# Editing a minibinder against a HIT family protein

The target is a HIT family protein from Pseudomonadota.

Target sequence: MIQFDINPRLEGDSLFVTDLPLCAVRLMKDANYPWLLLIPRAHDLIEIIDLEPDKQLQLMREIAQVSEALKVVTTCEKLNIGALGNQVSQLHVHVIGRFRDDPAWPGPVWGAVPPETYTPDKSEHLIAKLRDQLSG

Starting binder sequence: RNPRVTLSIDGDESSVSVEGVPVDARLTLSDDGKEATWAFTLPNGEEYSLVVPRVDEIMRKYREGANYIPAHARLYRGDELVVDASNVFRRVDQ

Backbone model:
Amino acid sequence: MIQFDINPRLEGDSLFVTDLPLCAVRLMKDANYPWLLLIPRAHDLIEIIDLEPDKQLQLMREIAQVSEALKVVTTCEKLNIGALGNQVSQLHVHVIGRFRDDPAWPGPVWGAVPPETYTPDKSEHLIAKLRDQLSG
Amino acid sequence: RNPRVTLSIDGDESSVSVEGVPVDARLTLSDDGKEATWAFTLPNGEEYSLVVPRVDEIMRKYREGANYIPAHARLYRGDELVVDASNVFRRVDQ
Repeated sequence: MIQFDINPRLEGDSLFVTDLPLCAVRLMKDANYPWLLLIPRAHDLIEIIDLEPDKQLQLMREIAQVSEALKVVTTCEKLNIGALGNQVSQLHVHVIGRFRDDPAWPGPVWGAVPPETYTPDKSEHLIAKLRDQLSG
Repeated sequence: RNPRVTLSIDGDESSVSVEGVPVDARLTLSDDGKEATWAFTLPNGEEYSLVVPRVDEIMRKYREGANYIPAHARLYRGDELVVDASNVFRRVDQ
């Protein structure tokens, strides 16, 4: 038997952007920050060290690629990169564009302010720019 | 909030569960057999469909014994796309 899961927190709280060789790239629905997730397409991954060593290197290459794309598209002043997973244990890496005037600066984004909803036009426009940048 | 949805394929049979509870889902295939849709209604009356493109390739890899099969699954509420998930089908029995 084979199974496919749609996680209400991981896939439900984000929008699909594109696939890279290892990761699905998603945009978090919180419009306060340009906030991407990289999710290695595999089950049973909790920590980065659960990946084989060459997949760990590939993950880092994809983090770098997404980081460059996010800087180009948003002109963010800083990136915050992290893997937490205390609520959703499946391995996912955050790549977040930060601005000195964003609502959480200089602290982390988690719990800083209530999430803001994207309008569909704004999220679709951002996703299209990111997809174009990542397809090179 | 979007529900947690699991699609299971066992041989020629398929099933859908929502929040761990099986639901009555109606399967339809596209005319070319490449896209499958599972339609179901939750107790609150909301109508959902789960659309899986390239199901022919998924089934071929499944029959070949693959442990992980890349796929997209698109969950709709009515006509609204609410989740486009990109992950893998995983083999759950040996």

All structures and outcomes here are computed predictions, with no experimental confirmation.

## Design 1: V88A

V88A produced weaker predicted binding than the starting binder, which remained the reference, meaning the best design so far. In binder strand 7, valine had packed against target R41 and A42, while alanine only grazed target Q3 and F4. The lost packing may have mattered in this background, despite new salt bridges from binder R1 and R90 to target D13 and D44, respectively.

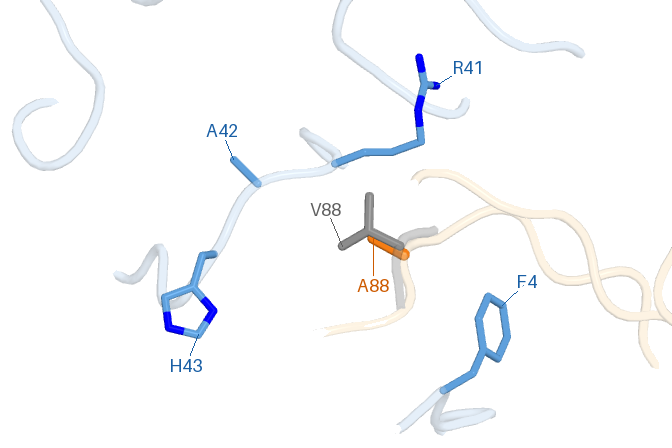
V88A near target F4, R41, A42 and H43, with the old side chain gray, the new one orange and target residues blue. These views use one predicted model apiece and draw its polar contacts as dashes; the text goes by what most predictions agree on, which may be fewer bonds.

## Design 2: N2Q+S86K+R90N

Relative to the reference, N2Q+S86K+R90N was predicted to strongly disfavor complex formation. Binder S86 had hydrogen-bonded to target D19, and loop residue R90 had formed a salt bridge with target D5, while binder N2 made little contact. Asparagine cannot keep that charge pairing, but with no reliable bound structure, the cause stayed open.

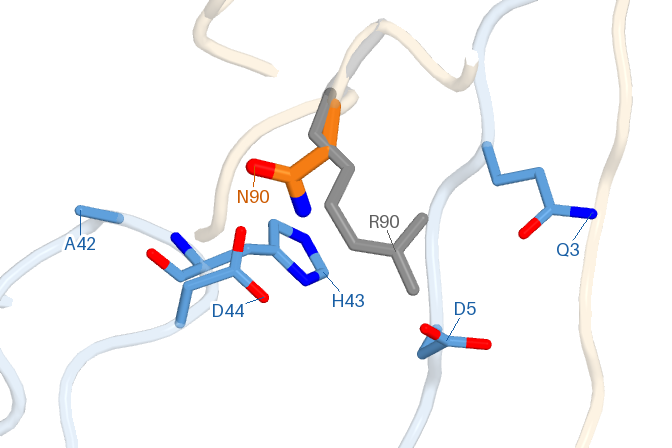
R90N overlaid on the earlier pose, near target Q3, D5 and H43.

## Design 3: P3V+A73L+F89Y

P3V+A73L+F89Y made a much poorer predicted binder than the reference. Binder A73, in strand 6, and loop residue F89 had both rested against target F4, whereas binder P3 was peripheral. Extra bulk or a new hydroxyl may have disturbed this hydrophobic cluster, though the variant could not be placed with confidence.

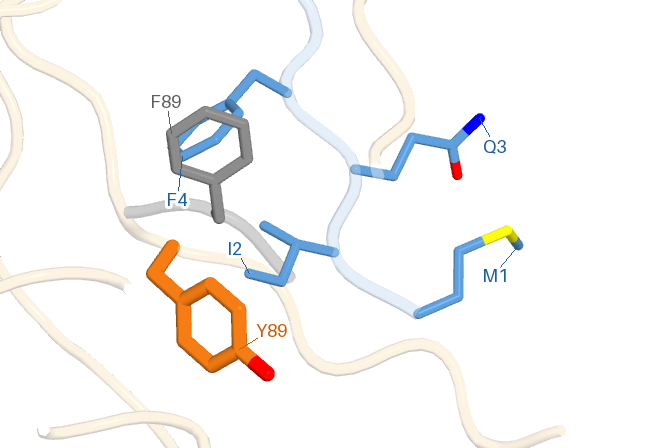
F89Y beside target M1, I2, Q3 and F4.

## Design 4: D10V+F89L+R90N

What D10V+F89L+R90N produced was far weaker predicted binding, with no dependable binding geometry. Binder D10 had lain against target M1, and binder F89 against target I2, Q3 and F4. The edits removed both that aromatic ring and the charge facing target D5, and either loss could have contributed.

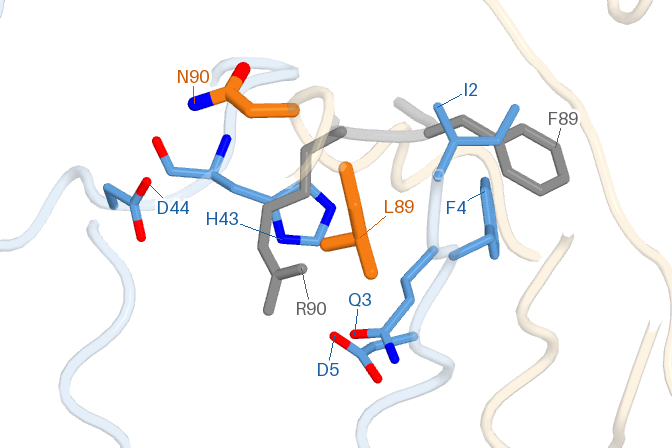
R90N and F89L overlaid on the earlier pose, near target I2, Q3, F4 and D5.

## Design 5: V83I

V83I was predicted to favor complex formation and was carried into the new reference. In binder strand 7, valine had contacted target I6 and E11. Isoleucine kept both and also reached target G12, suggesting that its extra carbon filled spare room while preserving the beta-branched shape that suits a strand.

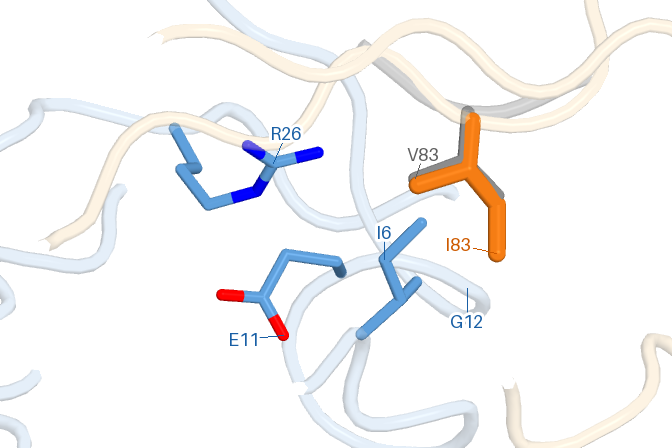
V83I with target I6, E11, G12 and R26.

## Design 6: T6V+L7V+F89I

Against the new reference, T6V+L7V+F89I made a far poorer predicted binder. In binder strand 1, T6 had hydrogen-bonded to target D5, and L7 had paired with the backbone of target F4. Losing the threonine hydroxyl or the binder's F89 ring could explain the drop, but the modelled complex was too uncertain to tell.

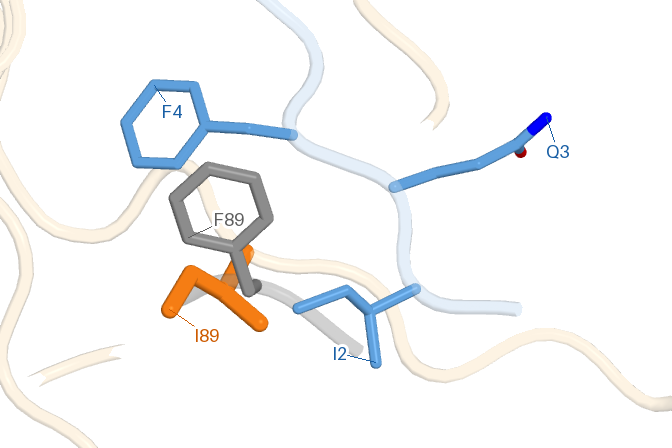
F89I overlaid on the earlier pose, beside target I2, Q3 and F4.

## Design 7: I58R

I58R alone produced much weaker predicted binding and left no trustworthy bound arrangement. This residue in binder helix 1 had only brushed target I2, so direct contacts explain little. A long, charged side chain may have upset the binder's own hydrophobic packing.

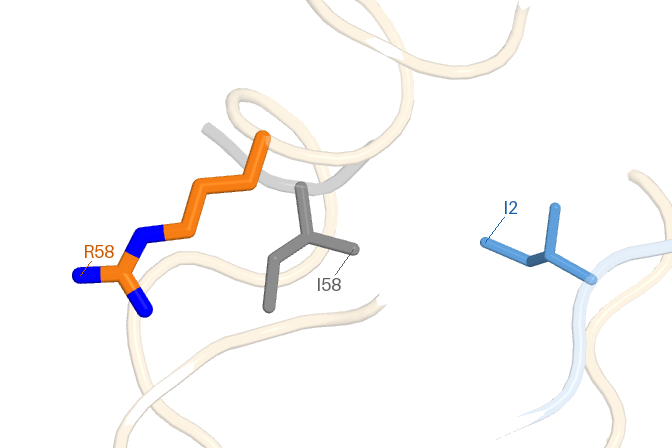
I58R overlaid on the earlier pose, near target I2.

## Design 8: A73Q

Relative to the reference, A73Q was predicted to disfavor complex formation. Alanine and glutamine both packed against target F4 from binder strand 6, so no lost contact accounts for this. A larger, polar side chain plausibly fitted less well beside the aromatic ring.

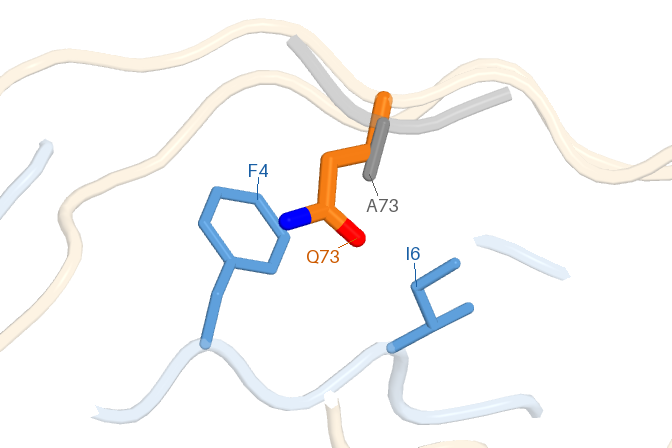
A73Q next to target F4 and I6.

## Design 9: I9L+D84S+F89W

I9L+D84S+F89W made a much poorer predicted binder, whose position on the target was unresolved. Binder I9 and F89 had both contacted target I2, while binder D84 lay against target F16 and made a backbone hydrogen bond with target R26. Leucine and tryptophan are still hydrophobic, so shape may matter here, although D84S could equally have been responsible.

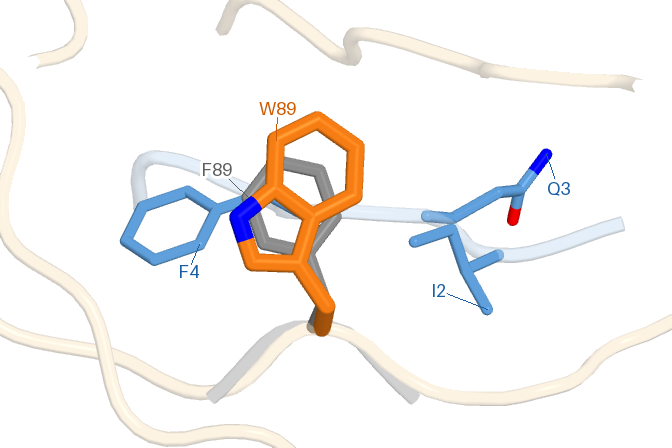
F89W overlaid on the earlier pose, beside target I2, Q3 and F4.

## Design 10: I69V+S86A+F89N

I69V+S86A+F89N produced far weaker predicted binding. Binder A86 still met target F16 but could not hydrogen-bond to target D19, and binder H72 lost its bond to that aspartate too. Binder N89 kept only target F4, and binder V69 lost a light contact with target I2.

Elsewhere, binder I9 stopped packing against target I2, as did binder D84 against target F16. New contacts, including a salt bridge from binder R4 to target D5, apparently did not compensate.

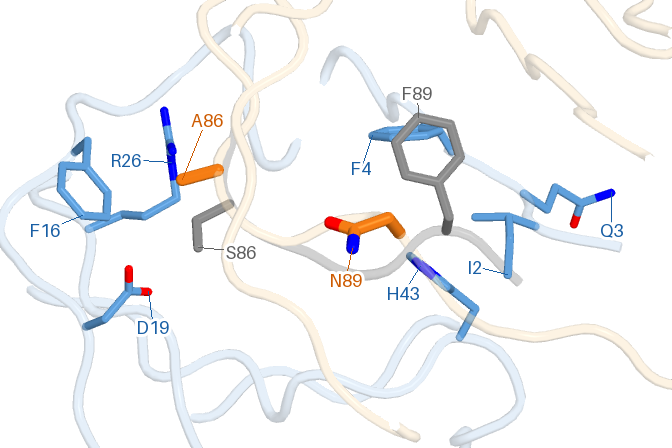
S86A and F89N with target I2, Q3, F4, F16 and D19.

## Design 11: Y62R+A73M+R90M

Y62R+A73M+R90M was computed to strongly disfavor complex formation, and no convincing pose emerged. Binder Y62, in helix 1, had covered target I2, binder A73 had met target F4, and binder R90 had paired with the backbone of target Q3. Charge beside the target's I2 or crowding at its F4 are plausible causes, but neither was isolated.

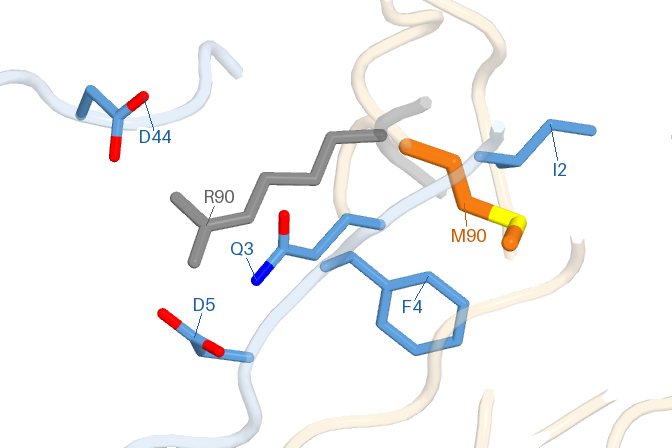
R90M near target I2, Q3, F4, D5 and D44.

## Design 12: I58V+A66E+V88A

I58V+A66E+V88A made a better predicted binder, and all three edits joined V83I in the reference. Binder V58 still only brushed target I2, and loop position 66 had no lasting target contact before or after. Binder A88 traded valine's packing for glancing contacts, while binder I69 now settled against target I2.

That gain may have helped, but no single edit can take the credit. V88A had fared worse alone, so either the other changes outweighed it or its effect depended on context.

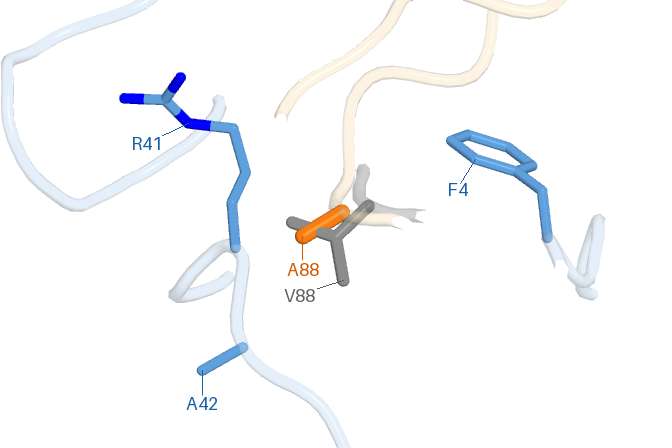
V88A with target F4, R41 and A42.

## Design 13: R1D+V82I+R91W

R1D+V82I+R91W produced tighter predicted binding, and this design became the reference. Binder positions 1 and 82 made no consistent target contact in either version. At binder loop position 91, both arginine and tryptophan lay against target I2. A broad aromatic face may suit that nonpolar side chain better, though indirect effects of the other edits remain possible.

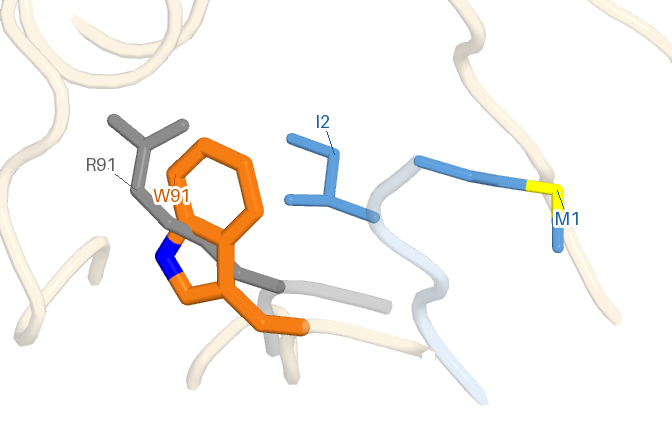
R91W beside target M1 and I2.

## Design 14: V5I+P70I+A71K

Relative to that reference, V5I+P70I+A71K was predicted to heavily disfavor complex formation, leaving the binding mode uncertain. Binder V5 had paired with the backbone of target I6. In binder strand 6, A71 had sat against target F4, while P70 had no stable target contact. Lysine may have crowded the ring, or replacing proline may have altered the local fold.

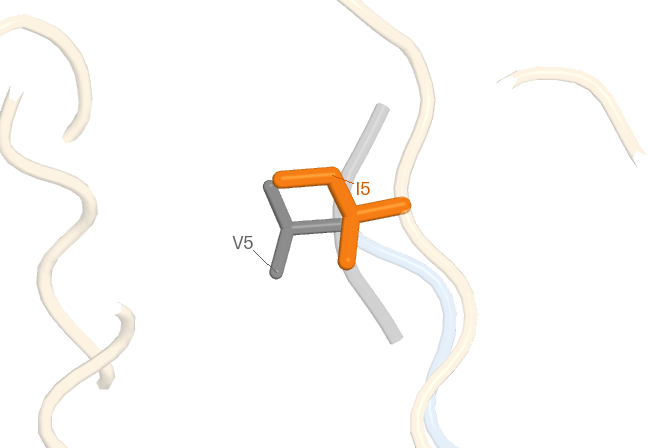
V5I, with no target residue close enough to be drawn.

## Design 15: R4M+S8T+I9V

R4M+S8T+I9V made a far poorer predicted binder. The edited positions nevertheless kept their contacts: binder M4 with target P8, T8 with target Q3, and V9 with target I2. The first two even added packing. However, binder R90 lost its packing and a hydrogen bond with target Q3, so threonine may have competed for that glutamine. The contacts do not readily explain so large a drop.

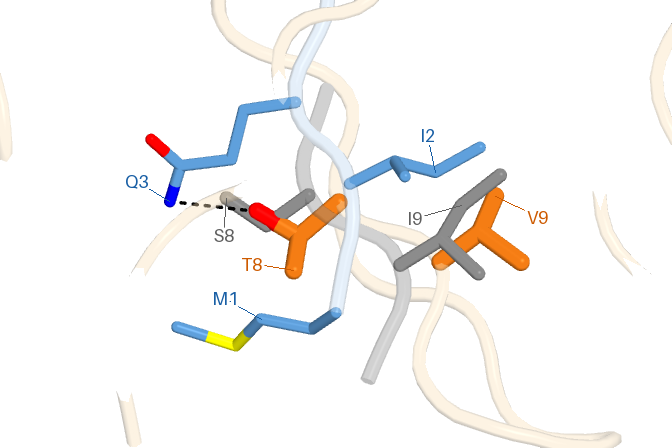
S8T and I9V alongside target M1, I2 and Q3.

## Design 16: V5I+A71F+F89A

What V5I+A71F+F89A produced was much weaker predicted binding, without a credible bound structure. Binder A71 and F89 had both contacted target F4. Adding a ring at one site and removing it at the other may have created both a clash and a cavity, and V5I in strand 1 could also have contributed.

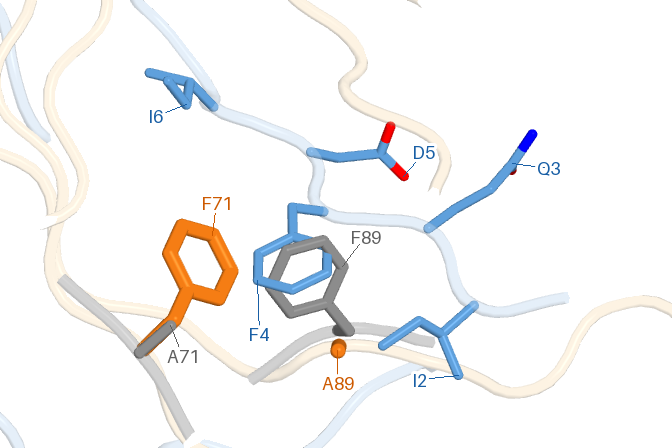
F89A and A71F overlaid on the earlier pose, near target I2, Q3, F4, D5 and I6.

## Design 17: A88N

A88N was predicted to strongly disfavor complex formation, so the reference stood. In that reference, binder A88 made a backbone hydrogen bond with target H43. Asparagine only skimmed target Q3, F4 and H43, and neighboring binder N87 lost its hydrogen bond to the backbone of target A42. The larger polar side chain probably shifted this end of strand 7.

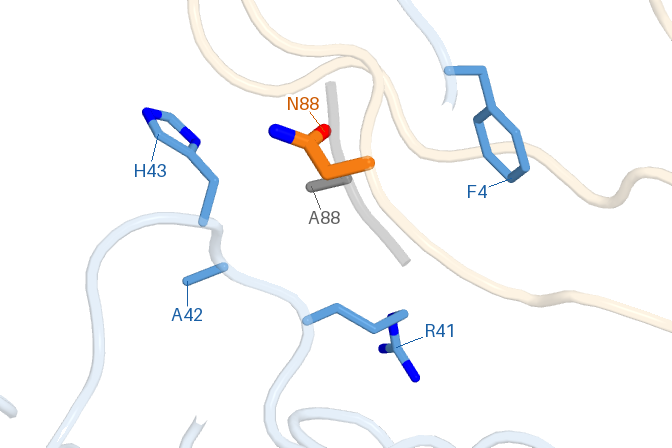
A88N with target F4, R41, A42 and H43.

## The best design and what the target wants

Design 13 was best overall, with far better predicted binding than the start. It carried R1D+I58V+A66E+V82I+V83I+V88A+R91W.

Final binder sequence: DNPRVTLSIDGDESSVSVEGVPVDARLTLSDDGKEATWAFTLPNGEEYSLVVPRVDEVMRKYREGENYIPAHARLYRGDELIIDASNAFRWVDQ

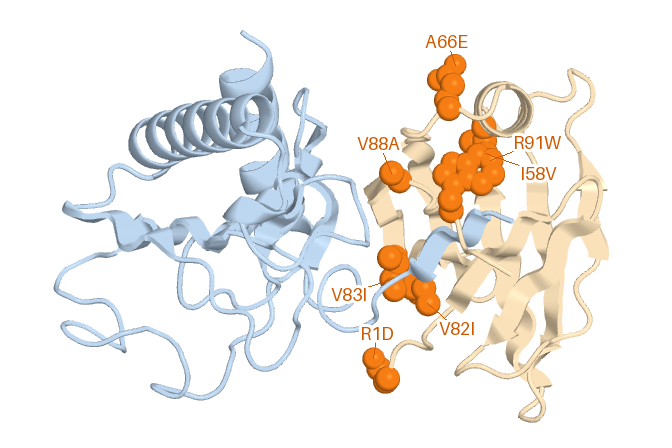
The final complex, with the target pale blue, the binder pale orange and side chains that differ from the start as orange spheres.

The predictions favor gripping the target's N-terminal segment through backbone hydrogen bonds from binder V5, L7, I9, R90 and V92. They also favor a fitted, largely nonpolar surround: binder I9, Y62, I69 and W91 around target I2, small alanines at binder 71, 73 and 85 against target F4, and binder F89 spanning both. Isoleucine at binder 83, reaching target I6, E11 and G12, was the only gain traced to a single edit.

The favored design also kept polar partners: binder T6 and R90 for target D5, binder S8 for target Q3, and binder H72 and S86 for target D19. In its final context, a small alanine at binder 88 accompanied hydrogen bonds to target A42 and H43.

On single-edit evidence, the predictions argue against arginine at binder 58, glutamine at 73 and asparagine at 88. Every design replacing binder I9, A71, S86, F89 or R90 also fared far worse, even with conservative swaps. Those always came with other edits, so the case for keeping each residue is suggestive rather than settled.